Engineer: The target is a GCN5-related N-acetyltransferase from an unclassified Clostridium: MFDLRYATHKDYNFLYELNKITMLKYIEKIWGWEENIQQKFFGDKFSHEKYKIIVYDDVDIGVVAVSTNDNSIFIEIIEILPEYQSKGIGTEIISKIIADSKNKNYSRVWLQVFKMNPAKKLYDRLGFLTKSETETHYIMELNLK

The starting design is a 63-residue minibinder: MKITKEWKRLRVIYKGESYLLYLNKKKAQGVLIDKDTGEVVEEAYNKEEVMELIAKYLQGAQI

Predicted structure:
Amino acid sequence: MFDLRYATHKDYNFLYELNKITMLKYIEKIWGWEENIQQKFFGDKFSHEKYKIIVYDDVDIGVVAVSTNDNSIFIEIIEILPEYQSKGIGTEIISKIIADSKNKNYSRVWLQVFKMNPAKKLYDRLGFLTKSETETHYIMELNLK
Amino acid sequence: MKITKEWKRLRVIYKGESYLLYLNKKKAQGVLIDKDTGEVVEEAYNKEEVMELIAKYLQGAQI
């Protein structure tokens, strides 16, 4: 029951606040969060072309950006507002990405997720396997062959 | 910039490529090194630059 639309420049404030609410706790553990600096950096690098807005029941709830390389789909970013998490919506979105990737003959979907993020269990249930890790993330992939 | 053993090291994945991010909070400095080539990709010389470096290269699928 979700849809995707391309982001526009009008989505800037939504995308900033979404990134803040989903990433602040991880960034604080690594170094710290300073609002003015984070706003400046986000504004300087903002490029709406790669983002699609996740819309659920006519409400903007998140963002996704994927890229392709070597017949693989890499989920660069996926973020969902906390009040829409743990309701099966993430499963719907990732399942759609998987199905579309199969239909286009991609060989795998891969991603990285913070080790402390409960979404790891969602990816496990969808058949993703942890192939490696960094200090902060699990690197997970799903073979589509 | 001279990286020593006291620097915090993180491996980061950005656009499918692997990098090493070295951080020194006391000096407010950071260095990003391409893991495959060993080349310095970016340097940060103050707190603002370090925080921008972290924000740029630390991403993921967070749902």
């Amino acid at each position: 029951m979700f849809d995707l639309r391309y982001a526009t420049h009008k989505d800037y404030n939504f995308l900033y606040e979404l990134n803040k609410i989903t990433m602040l706790k991880y960034i604080e553990k690594i170094w710290g969060w300073e609002e003015n600096i984070q706003q400046k950096f986000f504004g300087d690098k903002f490029s709406h072309e790669k983002y699609k807005i996740i819309v659920y029941d006519d409400v903007d709830i998140g963002v996704v950006a994927v890229s392709t390389n070597d017949n693989s789909i890499f989920i660069e970013i996926i973020e969902i507002l906390p009040e829409y998490q743990s309701k099966g919506i993430g499963t719907e979105i990732i399942s759609k990405i998987i199905a579309d990737s199969k239909n286009k003959n991609y060989s795998r979907v891969w991603l990285q997720v913070f080790k402390m993020n409960p979404a790891k269990k969602l990816y496990d249930r969808l058949g993703f396997l942890t192939k490696s890790e960094t200090e902060t993330h699990y690197i997970m992939e799903l073979n589509l062959k | 910039m001279k990286i020593t053993k006291e620097w915090k090291r993180l491996r980061v994945i950005y656009k499918g490529e692997s990098y090493l991010l070295y951080l020194n909070k006391k000096k407010a400095q950071g260095v990003l090194i391409d893991k495959d080539t060993g080349e310095v990709v970016e340097e940060a010389y103050n707190k603002e630059e370090v925080m921008e470096l972290i924000a740029k290269y630390l991403q993921g699928a967070q749902i």

How does it sit?

Analyst: Its first strand runs past target W110 and E135, its helix lies against target W31, I37 and F41, and its tail forms backbone hydrogen bonds with target I78 and Q112. Every structure and binding verdict here is computed, not measured.

Engineer: Binder G60, in the tail, grazes target E76 and Q112. What does G60A do to predicted affinity?

Analyst: Reduces it. The variant has no reliable placement; perhaps even a methyl group crowds this spot.

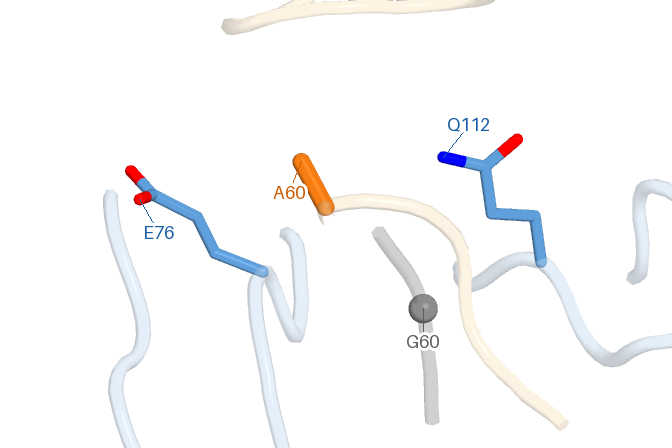
G60A overlaid on the earlier pose near target E76 and Q112, with old residue gray, new orange and target blue. Each close-up shows one of several predicted models, with close polar atoms joined by dashes; the description keeps to bonds found in a majority of the models.

Engineer: In the binder's helix, A55 rests on target F41. With A55S, would predicted binding be poorer?

Analyst: No, better. The small hydroxyl hydrogen-bonds to target Q38, which probably explains the gain. This variant becomes the reference, on which swaps are made and judged.

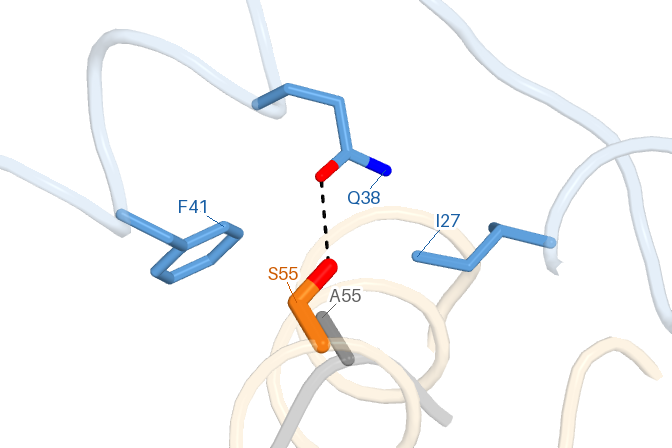
A55S beside target I27, Q38 and F41.

Engineer: Binder I54, next door, touches target W31. True or false: I54V strengthens predicted binding.

Analyst: False; it is essentially unchanged, so I54 stays. Valine meets target W31 and I27, apparently an equivalent hydrophobic fit.

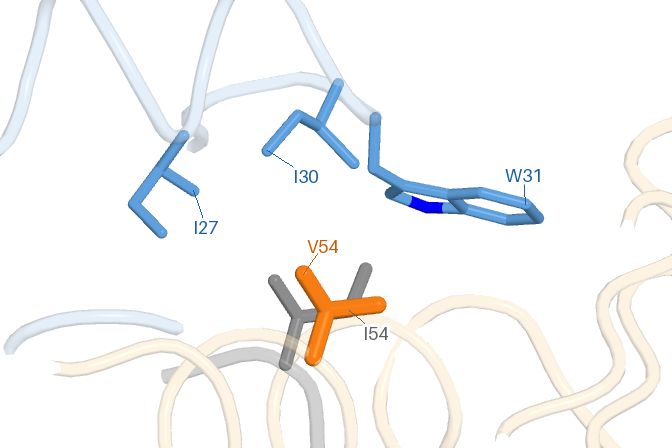
I54V beside target I27, I30 and W31.

Engineer: The binder's helical E48 contacts target I37, while G60 skims target Q112. Should we expect improvement from E48S with G60D?

Analyst: No, expect a steep decline, with no dependable pose. Given G60A, I suspect the aspartate, but the swaps aren't separated.

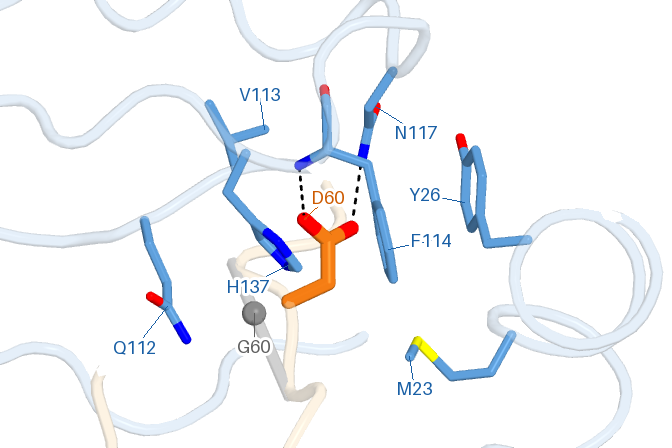
G60D among target M23, Q112, F114 and H137.

Engineer: On the binder's helix, E52 leans on target F41. Can E52R out-bind the reference?

Analyst: It is predicted to, and it is carried forward. Arginine keeps that contact and adds a salt bridge to target D44, a plausible reason, though tail contacts also shift.

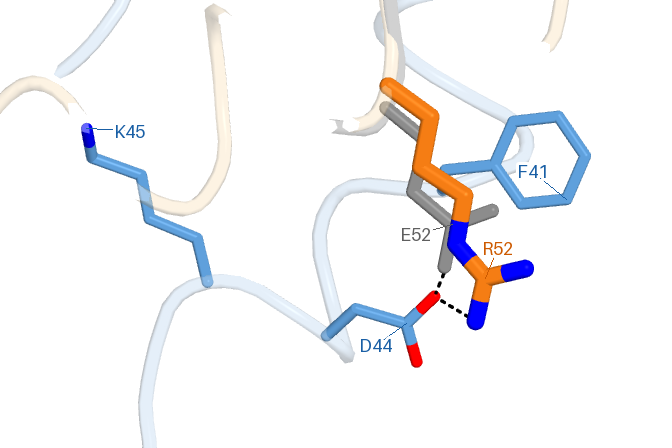
E52R near target F41, D44 and K45.

Engineer: Binder G16, in a loop, brushes target N69, F74 and W110. How does G16Y affect predicted affinity?

Analyst: It leaves it about level, so glycine stays. Tyrosine lies against all three and hydrogen-bonds to nearby target backbone, but binder I13 loses target F74, possibly offsetting the gains.

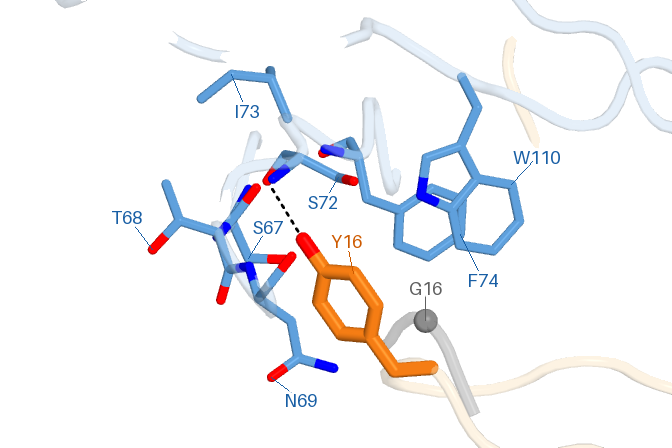
G16Y near target S67, N69, F74 and W110.

Engineer: Suppose that same lightly touching glycine became threonine, G16T. A poorer binder?

Analyst: Yes, far poorer in the prediction, and it cannot be placed with confidence. A side chain branching so near the backbone may strain this loop where tyrosine doesn't.

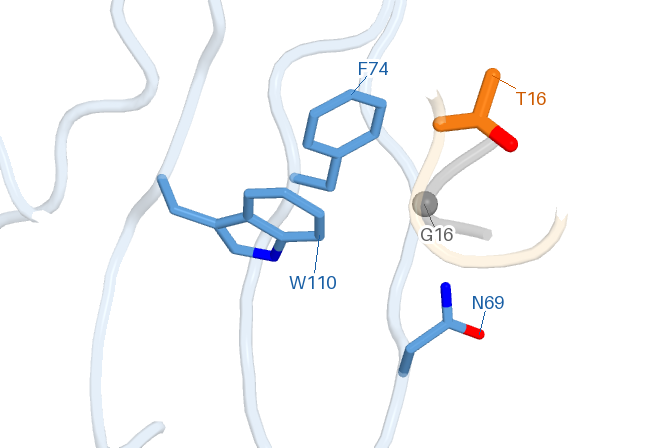
G16T overlaid on the earlier pose near target N69, F74 and W110.

Engineer: In the binder's loops, K25 touches target W31, and L58 target I27, I30 and F114. True or false: K25I with L58Y improves predicted binding.

Analyst: False; it hardly moves, and neither is kept. Isoleucine retains target W31 and tyrosine hydrogen-bonds to target T136, but binder Q62 loses hydrogen bonds, perhaps an even trade.

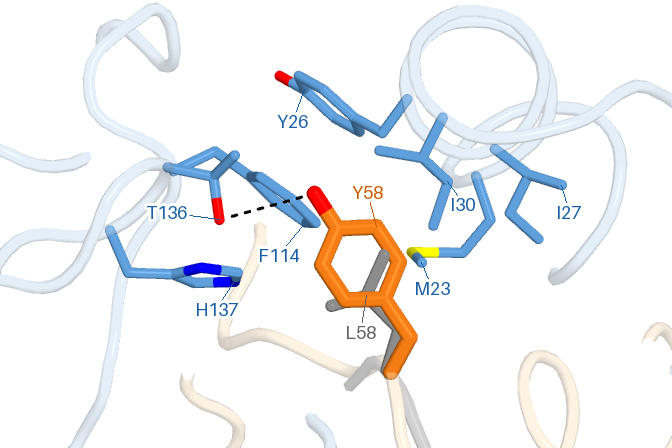
L58Y among target Y26, I30, F114 and T136.

Engineer: The binder's helical M51 sits against target W31, W33, E34 and I37. Should M51E help?

Analyst: Yes, improvement is expected, making this the reference. Glutamate keeps those contacts and hydrogen-bonds to target Q38 and the backbone of target E34. The site seems to suit a polar tip on a nonpolar stem.

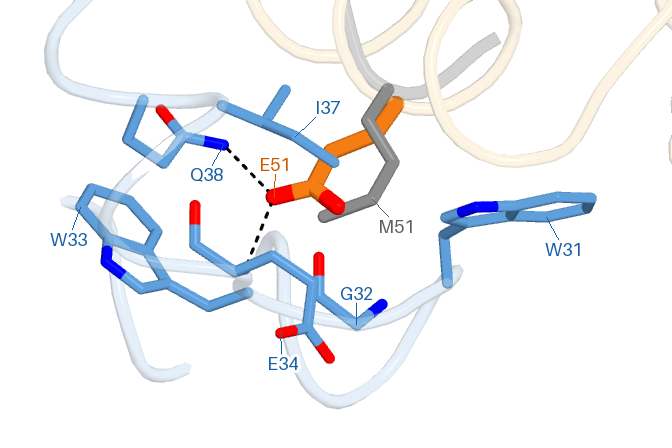
M51E among target W31, W33, E34, I37 and Q38.

Engineer: In the binder's helix, R52 touches target F41, and I54 target I30 and W31. Can R52E with I54V beat the reference?

Analyst: Yes, by prediction, and both are kept. Glutamate still meets target F41 and valine target W31, while binder L23, L58 and Q62 gain contacts. Earlier, arginine won and valine tied, so context may matter; neither swap can take sole credit.

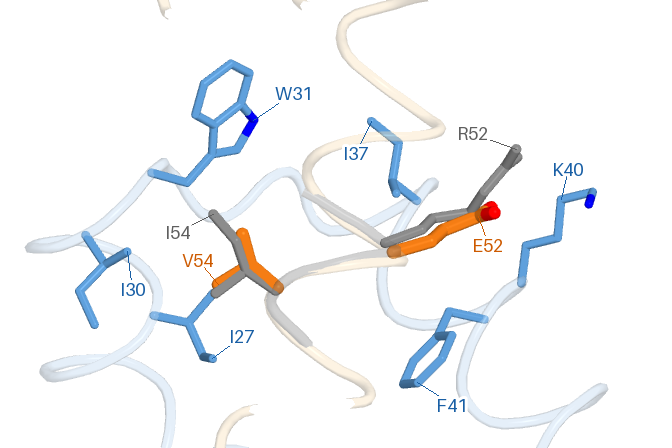
I54V and R52E near target I30, W31 and F41.

Engineer: Binder I13, on the first strand, nestles among target F74, W110, Q112 and I139. What does I13M do?

Analyst: It sharply reduces predicted affinity. Methionine keeps the other contacts but loses target F74, suggesting that isoleucine's branched shape fits this patch better.

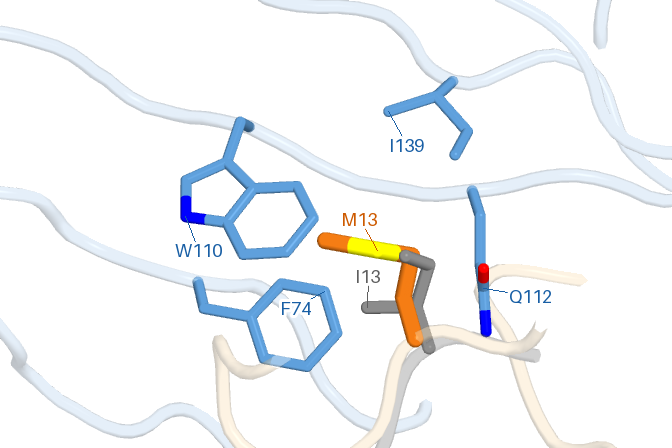
I13M among target F74, W110, Q112 and I139.

Engineer: Binder E51 hydrogen-bonds to target E34 and Q38. Would E51R weaken predicted binding?

Analyst: Yes, greatly. Arginine retains only target W33. It cannot accept hydrogen bonds as glutamate does, and its length probably fits badly.

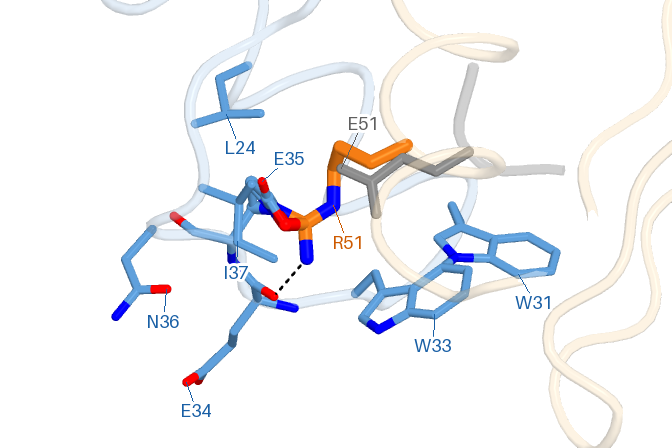
E51R near target W31, W33, E34 and I37.

Engineer: Binder R9, on the first strand, now only grazes target E135. True or false: R9L strengthens predicted binding.

Analyst: False; it gets much weaker. Leucine grazes the same residue, and although contacts shift elsewhere, they don't clearly explain the drop.

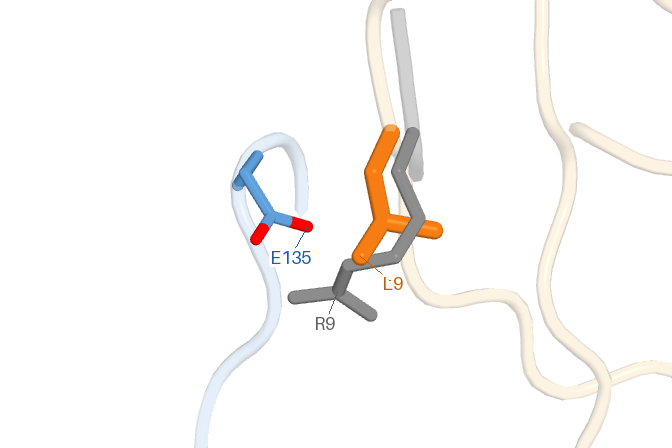
R9L beside target E135.

Engineer: In the binder's tail, Q59 touches target I77, and its backbone hydrogen-bonds to target H137. Should we expect a gain from Q59E?

Analyst: No, expect a large decline. Glutamate loses both interactions and merely brushes target M23 and H137. A charge may be poorly accommodated here.

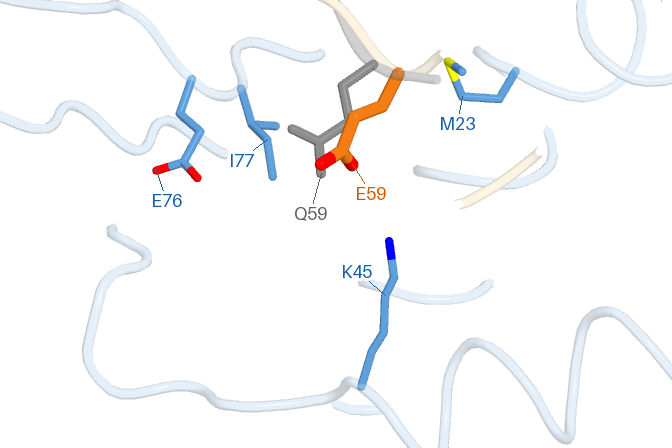
Q59E near target M23, K45, E76 and I77.

Engineer: Binder E51 and S55 both hydrogen-bond to target Q38. Can E51M with S55M out-bind the reference?

Analyst: No, it is predicted to fall far short. Both methionines touch target Q38 and nearby hydrophobic residues, but the hydrogen bonds vanish. Added bulk apparently cannot replace them, though each swap's share is unknown.

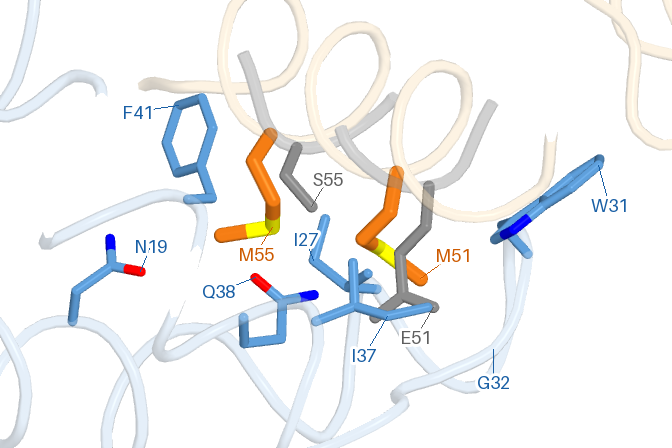
E51M and S55M near target W31, I37, Q38 and F41.

Engineer: Back to binder Q59, against target I77 and H137. What does Q59M do to predicted affinity?

Analyst: Lowers it steeply. Methionine leaves those partners for target M23, I27 and W33. Since it is neutral, losing the original contacts may matter more than charge.

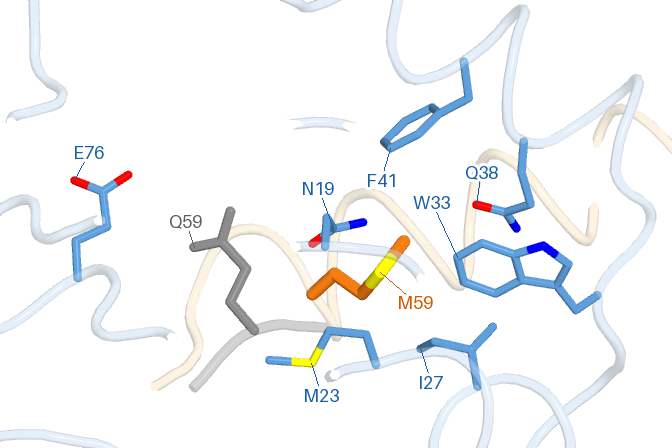
Q59M near target M23, I27 and W33.

Engineer: The binder's helical V50 rests against target W31. Suppose V50N were present; would it fare worse?

Analyst: Yes, predicted binding is far poorer. Asparagine still touches the ring, but a polar amide probably suits it less, and the binder's tail loses hydrogen bonds.

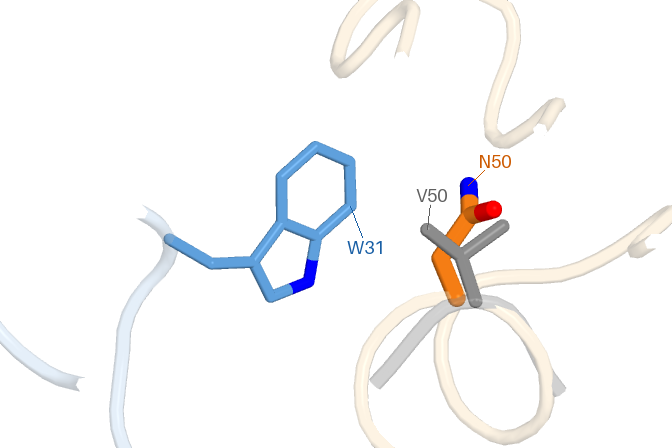
V50N beside target W31.

Engineer: Binder G16 lightly touches target F74 and W110. True or false: G16K tightens predicted binding.

Analyst: False; it weakens greatly. Lysine reaches target S67, N69 and F74, while binder I13 and E17 lose their contacts with target F74 and N69. It may displace neighbours without compensating as tyrosine seems to.

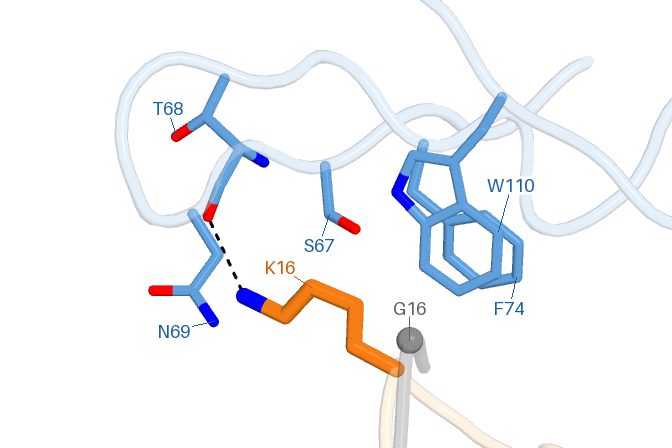
G16K near target S67, T68, N69 and F74.

Engineer: If Q59V replaced the binder glutamine touching target I77 and H137, should we expect improvement?

Analyst: No, expect a decline, though a smaller one than with glutamate or methionine. Valine keeps both interactions and adds a backbone hydrogen bond to target Q112, which may limit the damage; binder L58 and Q62 lose contacts.

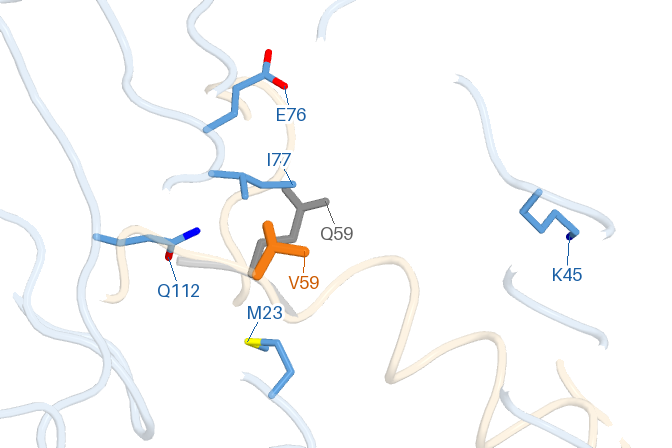
Q59V near target I77 and Q112.

Engineer: Which design comes out best overall?

Analyst: The one carrying M51E, I54V and A55S, with E52 restored. It has a confidently modelled interface and is predicted to bind far better than the start: MKITKEWKRLRVIYKGESYLLYLNKKKAQGVLIDKDTGEVVEEAYNKEEVEELVSKYLQGAQI

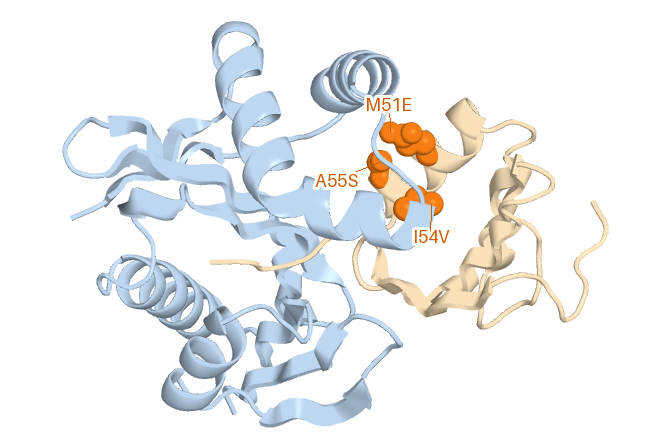
The final complex, target pale blue and binder pale orange, with side chains changed from the start as orange spheres.

Engineer: What does this target want from a binder?

Analyst: The predictions favor a helix with glutamate at 51 and serine at 55, both hydrogen-bonding to target Q38, and compact hydrophobic residues at 50 and 54 against target W31. Elsewhere on the binder, they favor isoleucine at 13 by target F74 and W110, glutamine at 59, and glycine at 60, where the tail pairs with the target's backbone.

They argue against arginine at binder position 51, asparagine at 50, leucine at 9, and threonine or lysine at 16, where glycine suffices. Extra contacts alone are a poor guide, especially when existing ones are lost in exchange.